User: The target is an acyl-CoA thioester hydrolase from Gammaproteobacteria.

Target sequence: MGHINNTVLPMWFESARSGIFQIFNPGLDLAKWNLILRKIDVDFLAQTYYEYPAQVRTRIGHIGQSSFVVEHELWQRDQKTATGSAVMIFFDYNTQQKLEIPADIRAELQKLS

Starting nanobody, numbered sequentially: EVQLVESGGGLVQPGGSLTLSCAASGFTISFRILAWYRQAPGKKRELVAYIFFELDPDYMKSVKGRFTISRDNAKNSVYLQMNSLRAEDTAVYYCAALDQRRGRLYWGQGTLVTVSS

Backbone model:
Amino acid sequence: MGHINNTVLPMWFESARSGIFQIFNPGLDLAKWNLILRKIDVDFLAQTYYEYPAQVRTRIGHIGQSSFVVEHELWQRDQKTATGSAVMIFFDYNTQQKLEIPADIRAELQKLS
Amino acid sequence: EVQLVESGGGLVQPGGSLTLSCAASGFTISFRILAWYRQAPGKKRELVAYIFFELDPDYMKSVKGRFTISRDNAKNSVYLQMNSLRAEDTAVYYCAALDQRRGRLYWGQGTLVTVSS
């Protein structure tokens, strides 16, 4: 049975965050990057098999002053096979300081809750 | 210490090709967001191409179809294949790597590409 290697899931979850990166940095220009990744976690609940379609479902959980949690679920054949999360912080790479999430960005994140 | 060292720049005629290389040390390029930038004389530095781990690479409009960014994790290196070079591609090319955990963007020293007859 051809199941997915456990190192693949963090990479799939990172790819699913690209839409969130674009909310903060529409051009994805690395010189304008403004998020740091504080923590990730992955829970393996069941085997995921490469021969069946899999879907990553992504939503925003808690939204703090400078931080927010991205939550992921991996689904295959109507079964949740993994979950994951990433704690991200809005951050100024030049000053090396956290930034307060602006109201317009906060509103975009809330749409994804 | 994190270092990015570009090589492969030089003088080339219009229509020619070059391959730029960027060797990383002090960190692994695996799971990093990597990019090439360029800066022509008197111009601001501009993004040329980037590659995420699992996303298809993307390119600025003027180089799409002519340039290809790629990575080789075993050699801890990122590349820019430049084909069909034009005079306007003349610039210093910089490799960049994003460290999302430390909130750092690392730059190489640059390699000069000159496209002229």
């Amino acid at each position: 049975m051809g199941h997915i290697n456990n190192t693949v899931l963090p990479m799939w979850f990172e790819s699913a965050r690209s839409g969130i990166f674009q909310i903060f940095n529409p051009g994805l220009d690395l010189a304008k990057w403004n998020l740091i990744l504080r923590k990730i976690d992955v829970d393996f609940l069941a085997q995921t098999y490469y021969e069946y379609p899999a879907q990553v479902r992504t939503r925003i959980g808690h939204i703090g002053q400078s931080s927010f949690v991205v939550e992921h679920e991996l689904w295959q054949r109507d079964q949740k096979t993994a979950t994951g999360s990433a704690v991200m912080i809005f951050f100024d790479y030049n000053t090396q300081q956290k930034l307060e999430i602006p109201a317009d960005i906060r509103a975009e994140l809330q749409k994804l809750s | 210490e994190v270092q990015l060292v570009e090589s492969g720049g030089g003088l080339v005629q219009p229509g020619g090709s070059l391959t730029l290389s960027c060797a990383a040390s002090g960190f692994t390029i695996s799971f990093r967001i990597l990019a090439w930038y360029r800066q022509a004389p008197g111009k601001k530095r501009e993004l040329v191409a980037y590659i995420f781990f699992e996303l298809d690479p993307d390119y600025m409009k003027s180089v799409k179809g002519r340039f290809t960014i790629s990575r080789d994790n075993a050699k801890n290196s990122v590349y820019l294949q430049m084909n069909s070079l034009r005079a306007e591609d003349t610039a210093v090319y910089y490799c960049a790597a994003l460290d999302q955990r430390r909130g750092r963007l690392y730059w190489g020293q640059g390699t000069l590409v000159t496209v002229s007859s």

Expert: The structures and effects on binding described here all come from computation rather than experiment.

User: What does F53N do in the nanobody's CDR2?

Expert: Predicted binding is improved. The phenylalanine only rests against target M11. Asparagine keeps that contact and adds hydrogen bonds to the M11 backbone and to target E14 and S15, suggesting that a small polar group suits this helix. Nearby, binder F52 gains contact with target E14 and S18, although binder Q100 loses its bond to E14. F53N becomes the baseline.

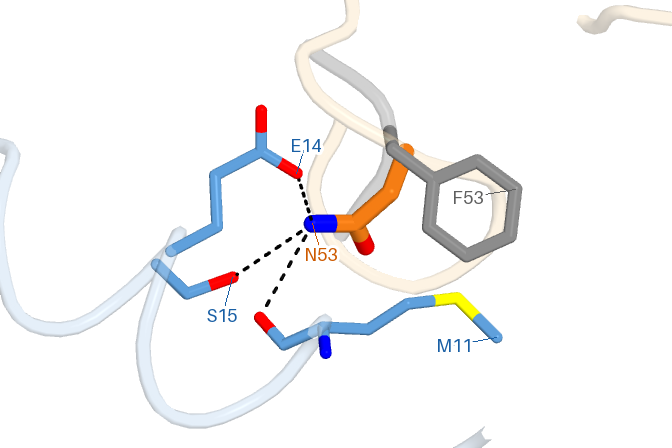
F53N beside target M11, E14 and S15, with the old side chain gray, the new one orange and target residues blue. Only one of the repeated predictions is pictured each time, with dashes for its possible hydrogen bonds; the text goes by what most predictions agree on, which may be fewer bonds.

User: What about D56F in the same loop?

Expert: It leaves predicted binding essentially unchanged. Aspartate touches target S15 and hydrogen-bonds to it, while phenylalanine lies against both S15 and target W12. The added aromatic contact may roughly repay the lost bond. The baseline keeps D56.

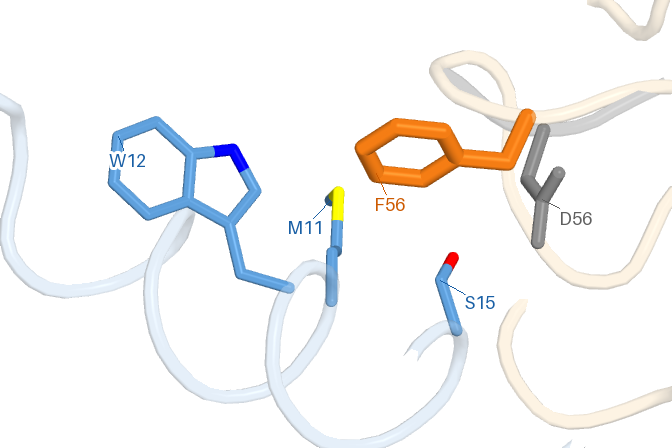
D56F with target M11, W12 and S15.

User: How does L98Y+R102N fare in CDR3?

Expert: Predicted binding is sharply reduced. In the baseline, binder L98 nestles among target L30, W33 and Y93, while binder R102 only grazes target I36 and Q96. The variant cannot be placed reliably on the target, so its contacts are unknown. Disturbing the leucine's hydrophobic seat is a plausible cause, but this pair does not separate the mutations.

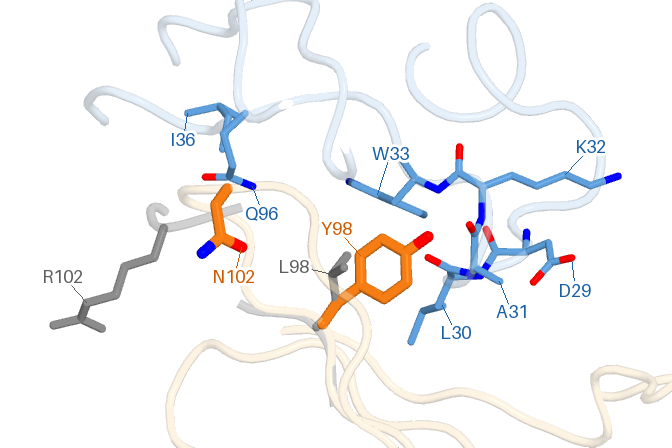
L98Y+R102N laid onto the baseline's pose, with target L30, W33, I36 and Q96.

User: And R32L+D56L, in CDR1 and CDR2?

Expert: Together they improve predicted binding. Binder position 32 makes no lasting target contact as either arginine or leucine. At 56, leucine stays against target S15 but gives up the hydrogen bond. Elsewhere, binder Q100 gains a hydrogen bond to target W33, and binder N53 loses its bond to S15. These contacts do not clearly explain the gain, and neither mutation can be credited alone. Both join F53N in the baseline.

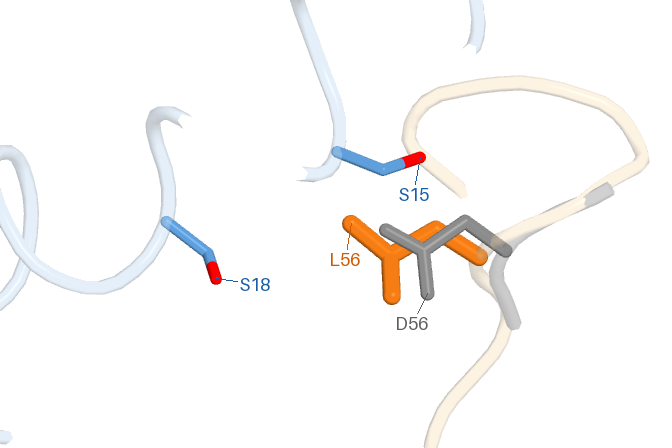
D56L next to target S15 and S18.

User: What happens with G103L in CDR3?

Expert: There is a large reduction in predicted binding. The glycine backbone hydrogen-bonds to target Q96. Leucine trades that bond for contact with target I36, F91 and Y93, and its neighbors suffer: binder Q100 loses its backbone pairing with target L37, binder L98 leaves Y93, and binder R104 loses its bond to Q96. Making room for a side chain here probably shifts the loop.

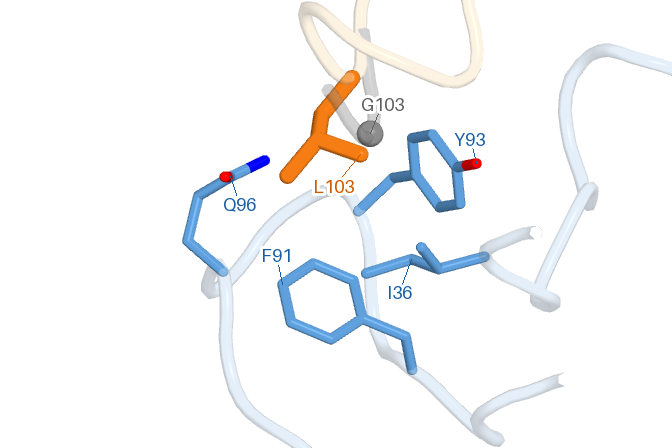
G103L among target I36, F91, Y93 and Q96.

User: What if it comes with another CDR3 mutation, as G103L+L105W?

Expert: Predicted binding is again far below the baseline's. Besides replacing the glycine that bonds to target Q96, this variant puts a bulky ring system where binder L105 meets target L30 and A31. No dependable bound arrangement emerges. G103L is damaging by itself, so the pair says little about the tryptophan.

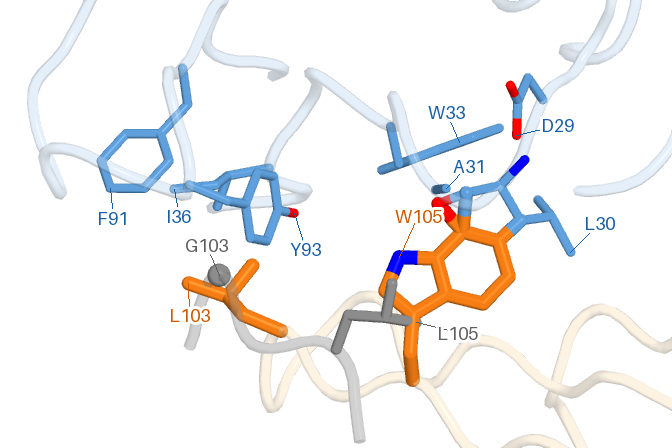
G103L+L105W with target L30, A31, I36, F91 and Y93.

User: Then what does L105W do alone?

Expert: It also strongly reduces predicted binding. Where leucine fits against target L30 and A31, tryptophan merely brushes L30. The hydrogen bonds from binder Q100 to target W33 and from binder R104 to target Q96 disappear too. The larger side chain makes less contact, suggesting that its shape fits this target loop poorly.

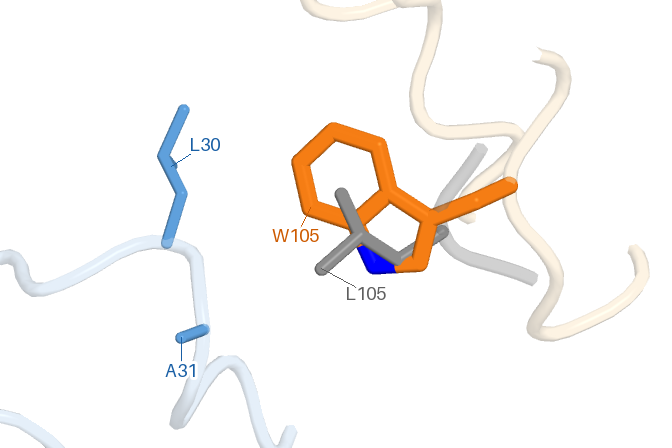
L105W beside target L30 and A31.

User: How does L105F compare?

Expert: Predicted binding is about the same as the baseline's. Phenylalanine preserves the leucine's contacts with target L30 and A31. Binder Y37 and W107 gain interactions with A31, while binder I33 and Q100 lose theirs with target W33. A plain ring seems to fit, though without a net benefit, so L105 stays.

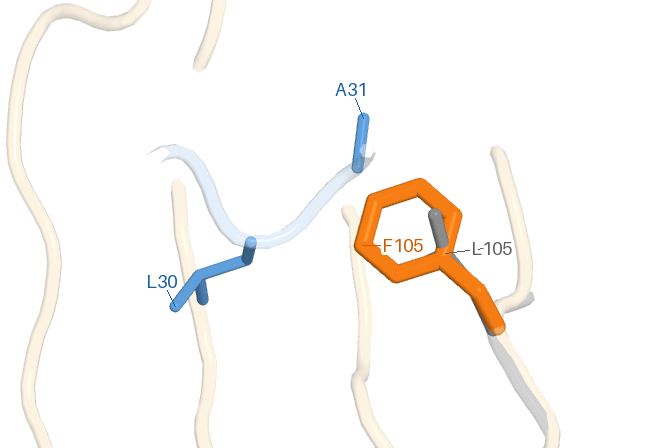
L105F beside target L30 and A31.

User: Back in CDR2, what is the effect of N53T?

Expert: Predicted binding is reduced. Threonine still touches target M11 but lacks the asparagine's hydrogen bond to target E14. Its hydroxyl sits on a shorter, branched side chain and may not reach the glutamate as the amide does. Being small and polar appears not to be enough.

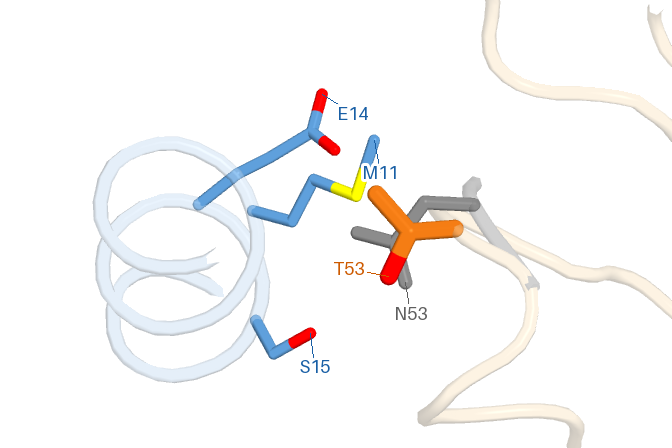
N53T with target M11, E14 and S15.

User: And L56Q?

Expert: This makes no appreciable difference to predicted binding. Glutamine keeps the leucine's contact with target S15 and adds hydrogen bonds to it and to target S18, while binder R104 loses its bond to target Q96. Polar groups give up bonds to water when they pair, which may be why the new ones bring no net gain. The baseline retains L56.

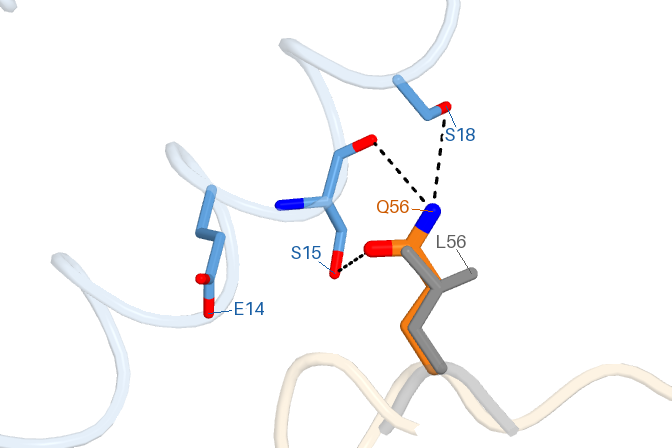
L56Q near target E14, S15 and S18.

User: What does L98Y do without R102N?

Expert: It greatly reduces predicted binding, so it is enough to account for the earlier pair's result. Again there is no trustworthy model of the complex. Leucine's position among target L30, W33 and Y93 suggests a snug hydrophobic space, where a longer, rigid tyrosine with a polar tip may not fit.

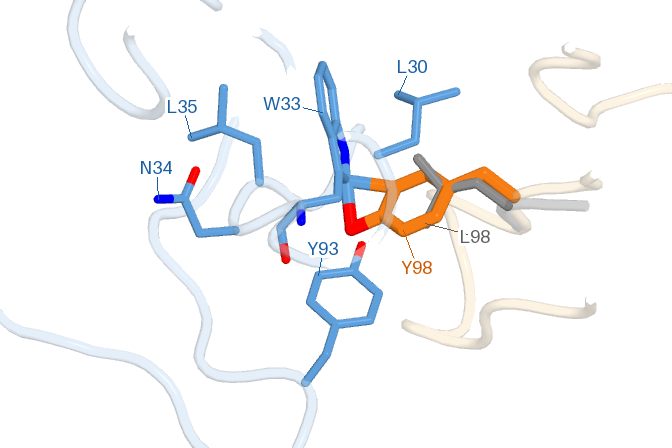
L98Y with target L30, W33, L35 and Y93.

User: How about R101V, further along CDR3?

Expert: Predicted binding holds steady. Arginine and valine both only skim target I36 and L37, so neither length nor positive charge seems important here. Binder Q100 loses its hydrogen bond to target W33 at no evident cost, a reason not to blame that bond for losses in other variants. R101 remains.

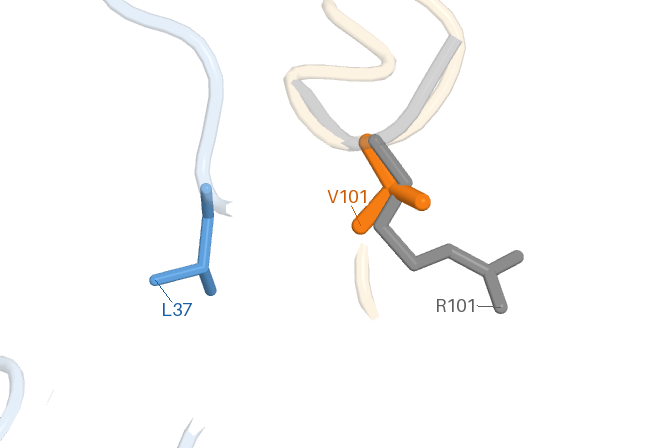
R101V next to target L37.

User: What comes of L105Y?

Expert: Predicted binding is reduced by a wide margin. Tyrosine leaves the leucine's partners, target L30 and A31, and lies against target Y93. Binder I33 also loses L30, although binder Y37 and W107 gain contact with that loop. Since phenylalanine is tolerated, the ring itself is unlikely to be the problem. The added hydroxyl may make the side chain too long or too polar for the site.

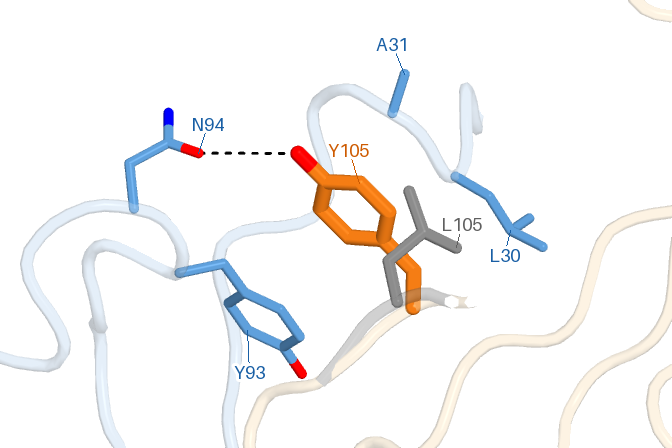
L105Y with target L30, A31, Y93 and N94.

User: What does N53R do?

Expert: It causes a steep reduction in predicted binding. Arginine keeps contact with target M11 but, like threonine, loses the hydrogen bond to target E14. Although the charges are opposite, no salt bridge to E14 appears. Arginine is probably too long to place its charged end where the asparagine's amide sits.

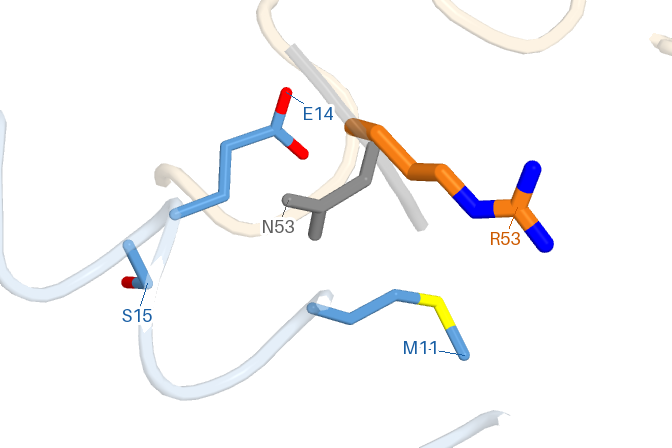
N53R with target M11, E14 and S15.

User: And P57L, also in CDR2?

Expert: Here predicted binding is improved. Neither proline nor leucine touches the target consistently, so the effect looks indirect. Binder N53 regains its hydrogen bond to target S15, binder E54 meets target M11, and the binder's framework Y37 bonds to the backbone of target A31. Binder Q100 and R104 lose their bonds to target W33 and Q96, respectively. Removing proline's backbone constraint may let CDR2 settle against the helix. P57L is carried into the baseline.

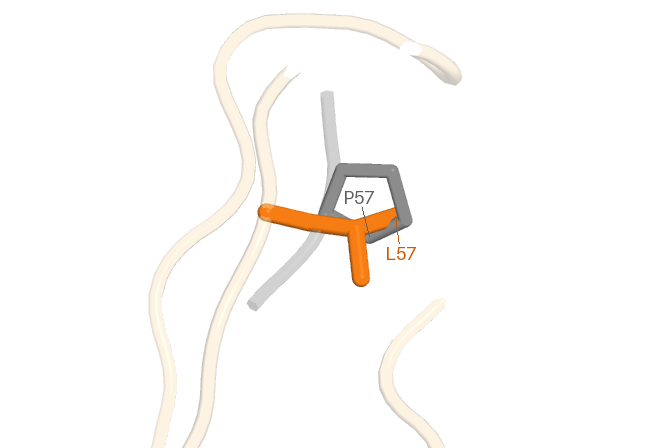
P57L, with no target residue close enough to be drawn.

User: What is the result of F52Y+G103Q, spanning CDR2 and CDR3?

Expert: Predicted binding is severely reduced. In the baseline, binder F52 sits among target E14, F21, L28 and W33, and the backbone of binder G103 bonds to target Q96. The variant's placement is too uncertain to read new contacts. A hydroxyl in the largely hydrophobic site at 52, a side chain at 103, or both could be responsible.

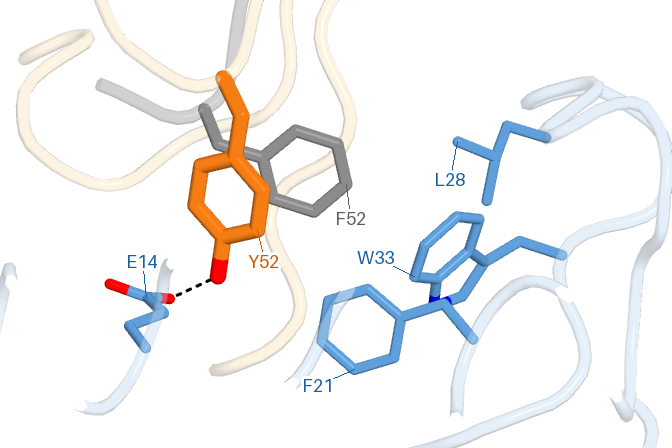
F52Y among target E14, F21, L28 and W33.

User: How does F52N+Q100L fare?

Expert: This pair also reduces predicted binding greatly. Asparagine at 52 retains only target E14, losing the hydrophobic contacts with target F21, L28 and W33. Leucine at 100 preserves the backbone pairing with target L37, though its packing moves from L37 to W33. Loss of the aromatic ring seems the likelier cause, but neither mutation is tested alone.

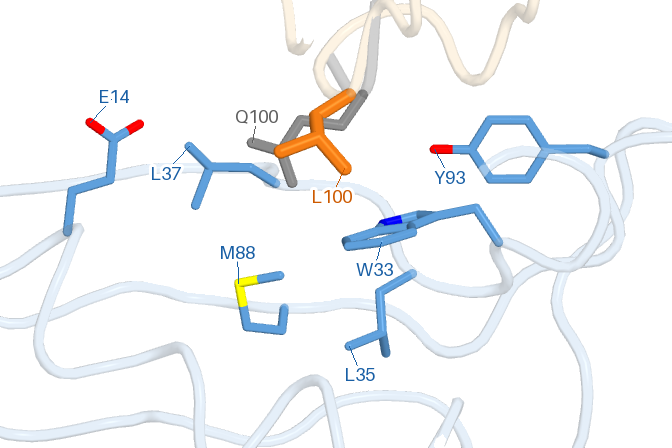
Q100L with target E14, W33, L35 and L37.

User: What about G103Q+R104K?

Expert: Predicted binding is reduced. Glutamine at 103 reaches target I36, F91 and Y93 while keeping the backbone bond to target Q96. Lysine at 104, like arginine, hardly meets target Y93. Binder Q100 gains interactions with target W33 but loses its backbone pairing with target L37. The same loss occurs with G103L, which points toward the side chain at 103, although R104K may contribute.

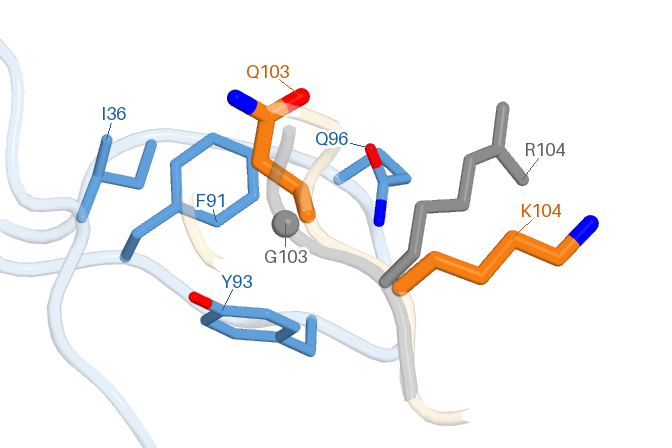
G103Q+R104K with target I36, F91, Y93 and Q96.

User: And Y50L, at the start of CDR2?

Expert: Predicted binding is effectively unchanged. Tyrosine leans on target L28, and leucine touches both that residue and target L30, while binder Y37 loses its bond to the backbone of target A31. Hydrophobic contact seems sufficient here, with or without a ring. The baseline keeps Y50.

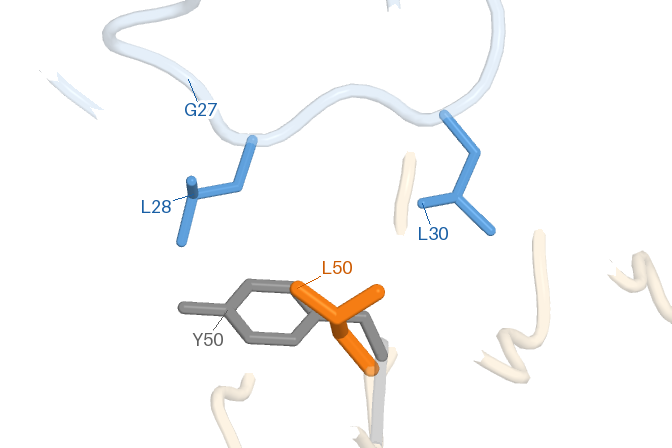
Y50L beside target G27, L28 and L30.

User: Which design ranks highest overall?

Expert: It is the one carrying R32L+F53N+D56L+P57L. Its predicted binding is greatly improved over the start, and its interface is modelled with confidence.

Final sequence: EVQLVESGGGLVQPGGSLTLSCAASGFTISFLILAWYRQAPGKKRELVAYIFNELLLDYMKSVKGRFTISRDNAKNSVYLQMNSLRAEDTAVYYCAALDQRRGRLYWGQGTLVTVSS

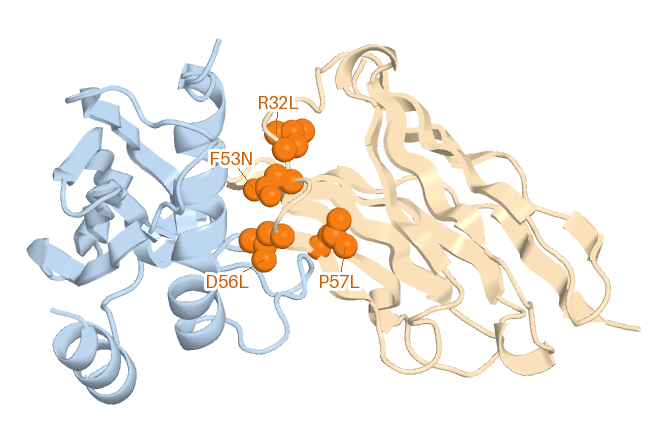
The whole final complex, with the target pale blue, the binder pale orange and the side chains that differ from the start as orange spheres.

User: What does this target want from a binder?

Expert: The predictions favor closely fitted hydrophobic side chains around target L28, L30 and W33. On the binder, that means leucine at 98, leucine or phenylalanine at 105, tyrosine or leucine at 50, and probably phenylalanine at 52, which is only changed in pairs. Binder I33, A35 and Y37 also engage the loop around target L30, but no variant tests them.

Polar contacts appear to depend on geometry. Asparagine is favored at binder position 53, where it bonds to target E14 and S15. Glycine is favored at 103, where it bonds to target Q96 and seems to let binder Q100 pair with the backbone of target L37. Leucine at 57 and the leucine pair at 32 and 56 are also preferred, though 56 accepts varied side chains, and 101 takes valine as readily as arginine.

The predictions argue against tyrosine at binder position 98, tyrosine or tryptophan at 105, leucine and probably glutamine at 103, and phenylalanine, threonine or arginine at 53. Extra contacts from a larger side chain are not expected to help if they cost its neighbors their hold on the target.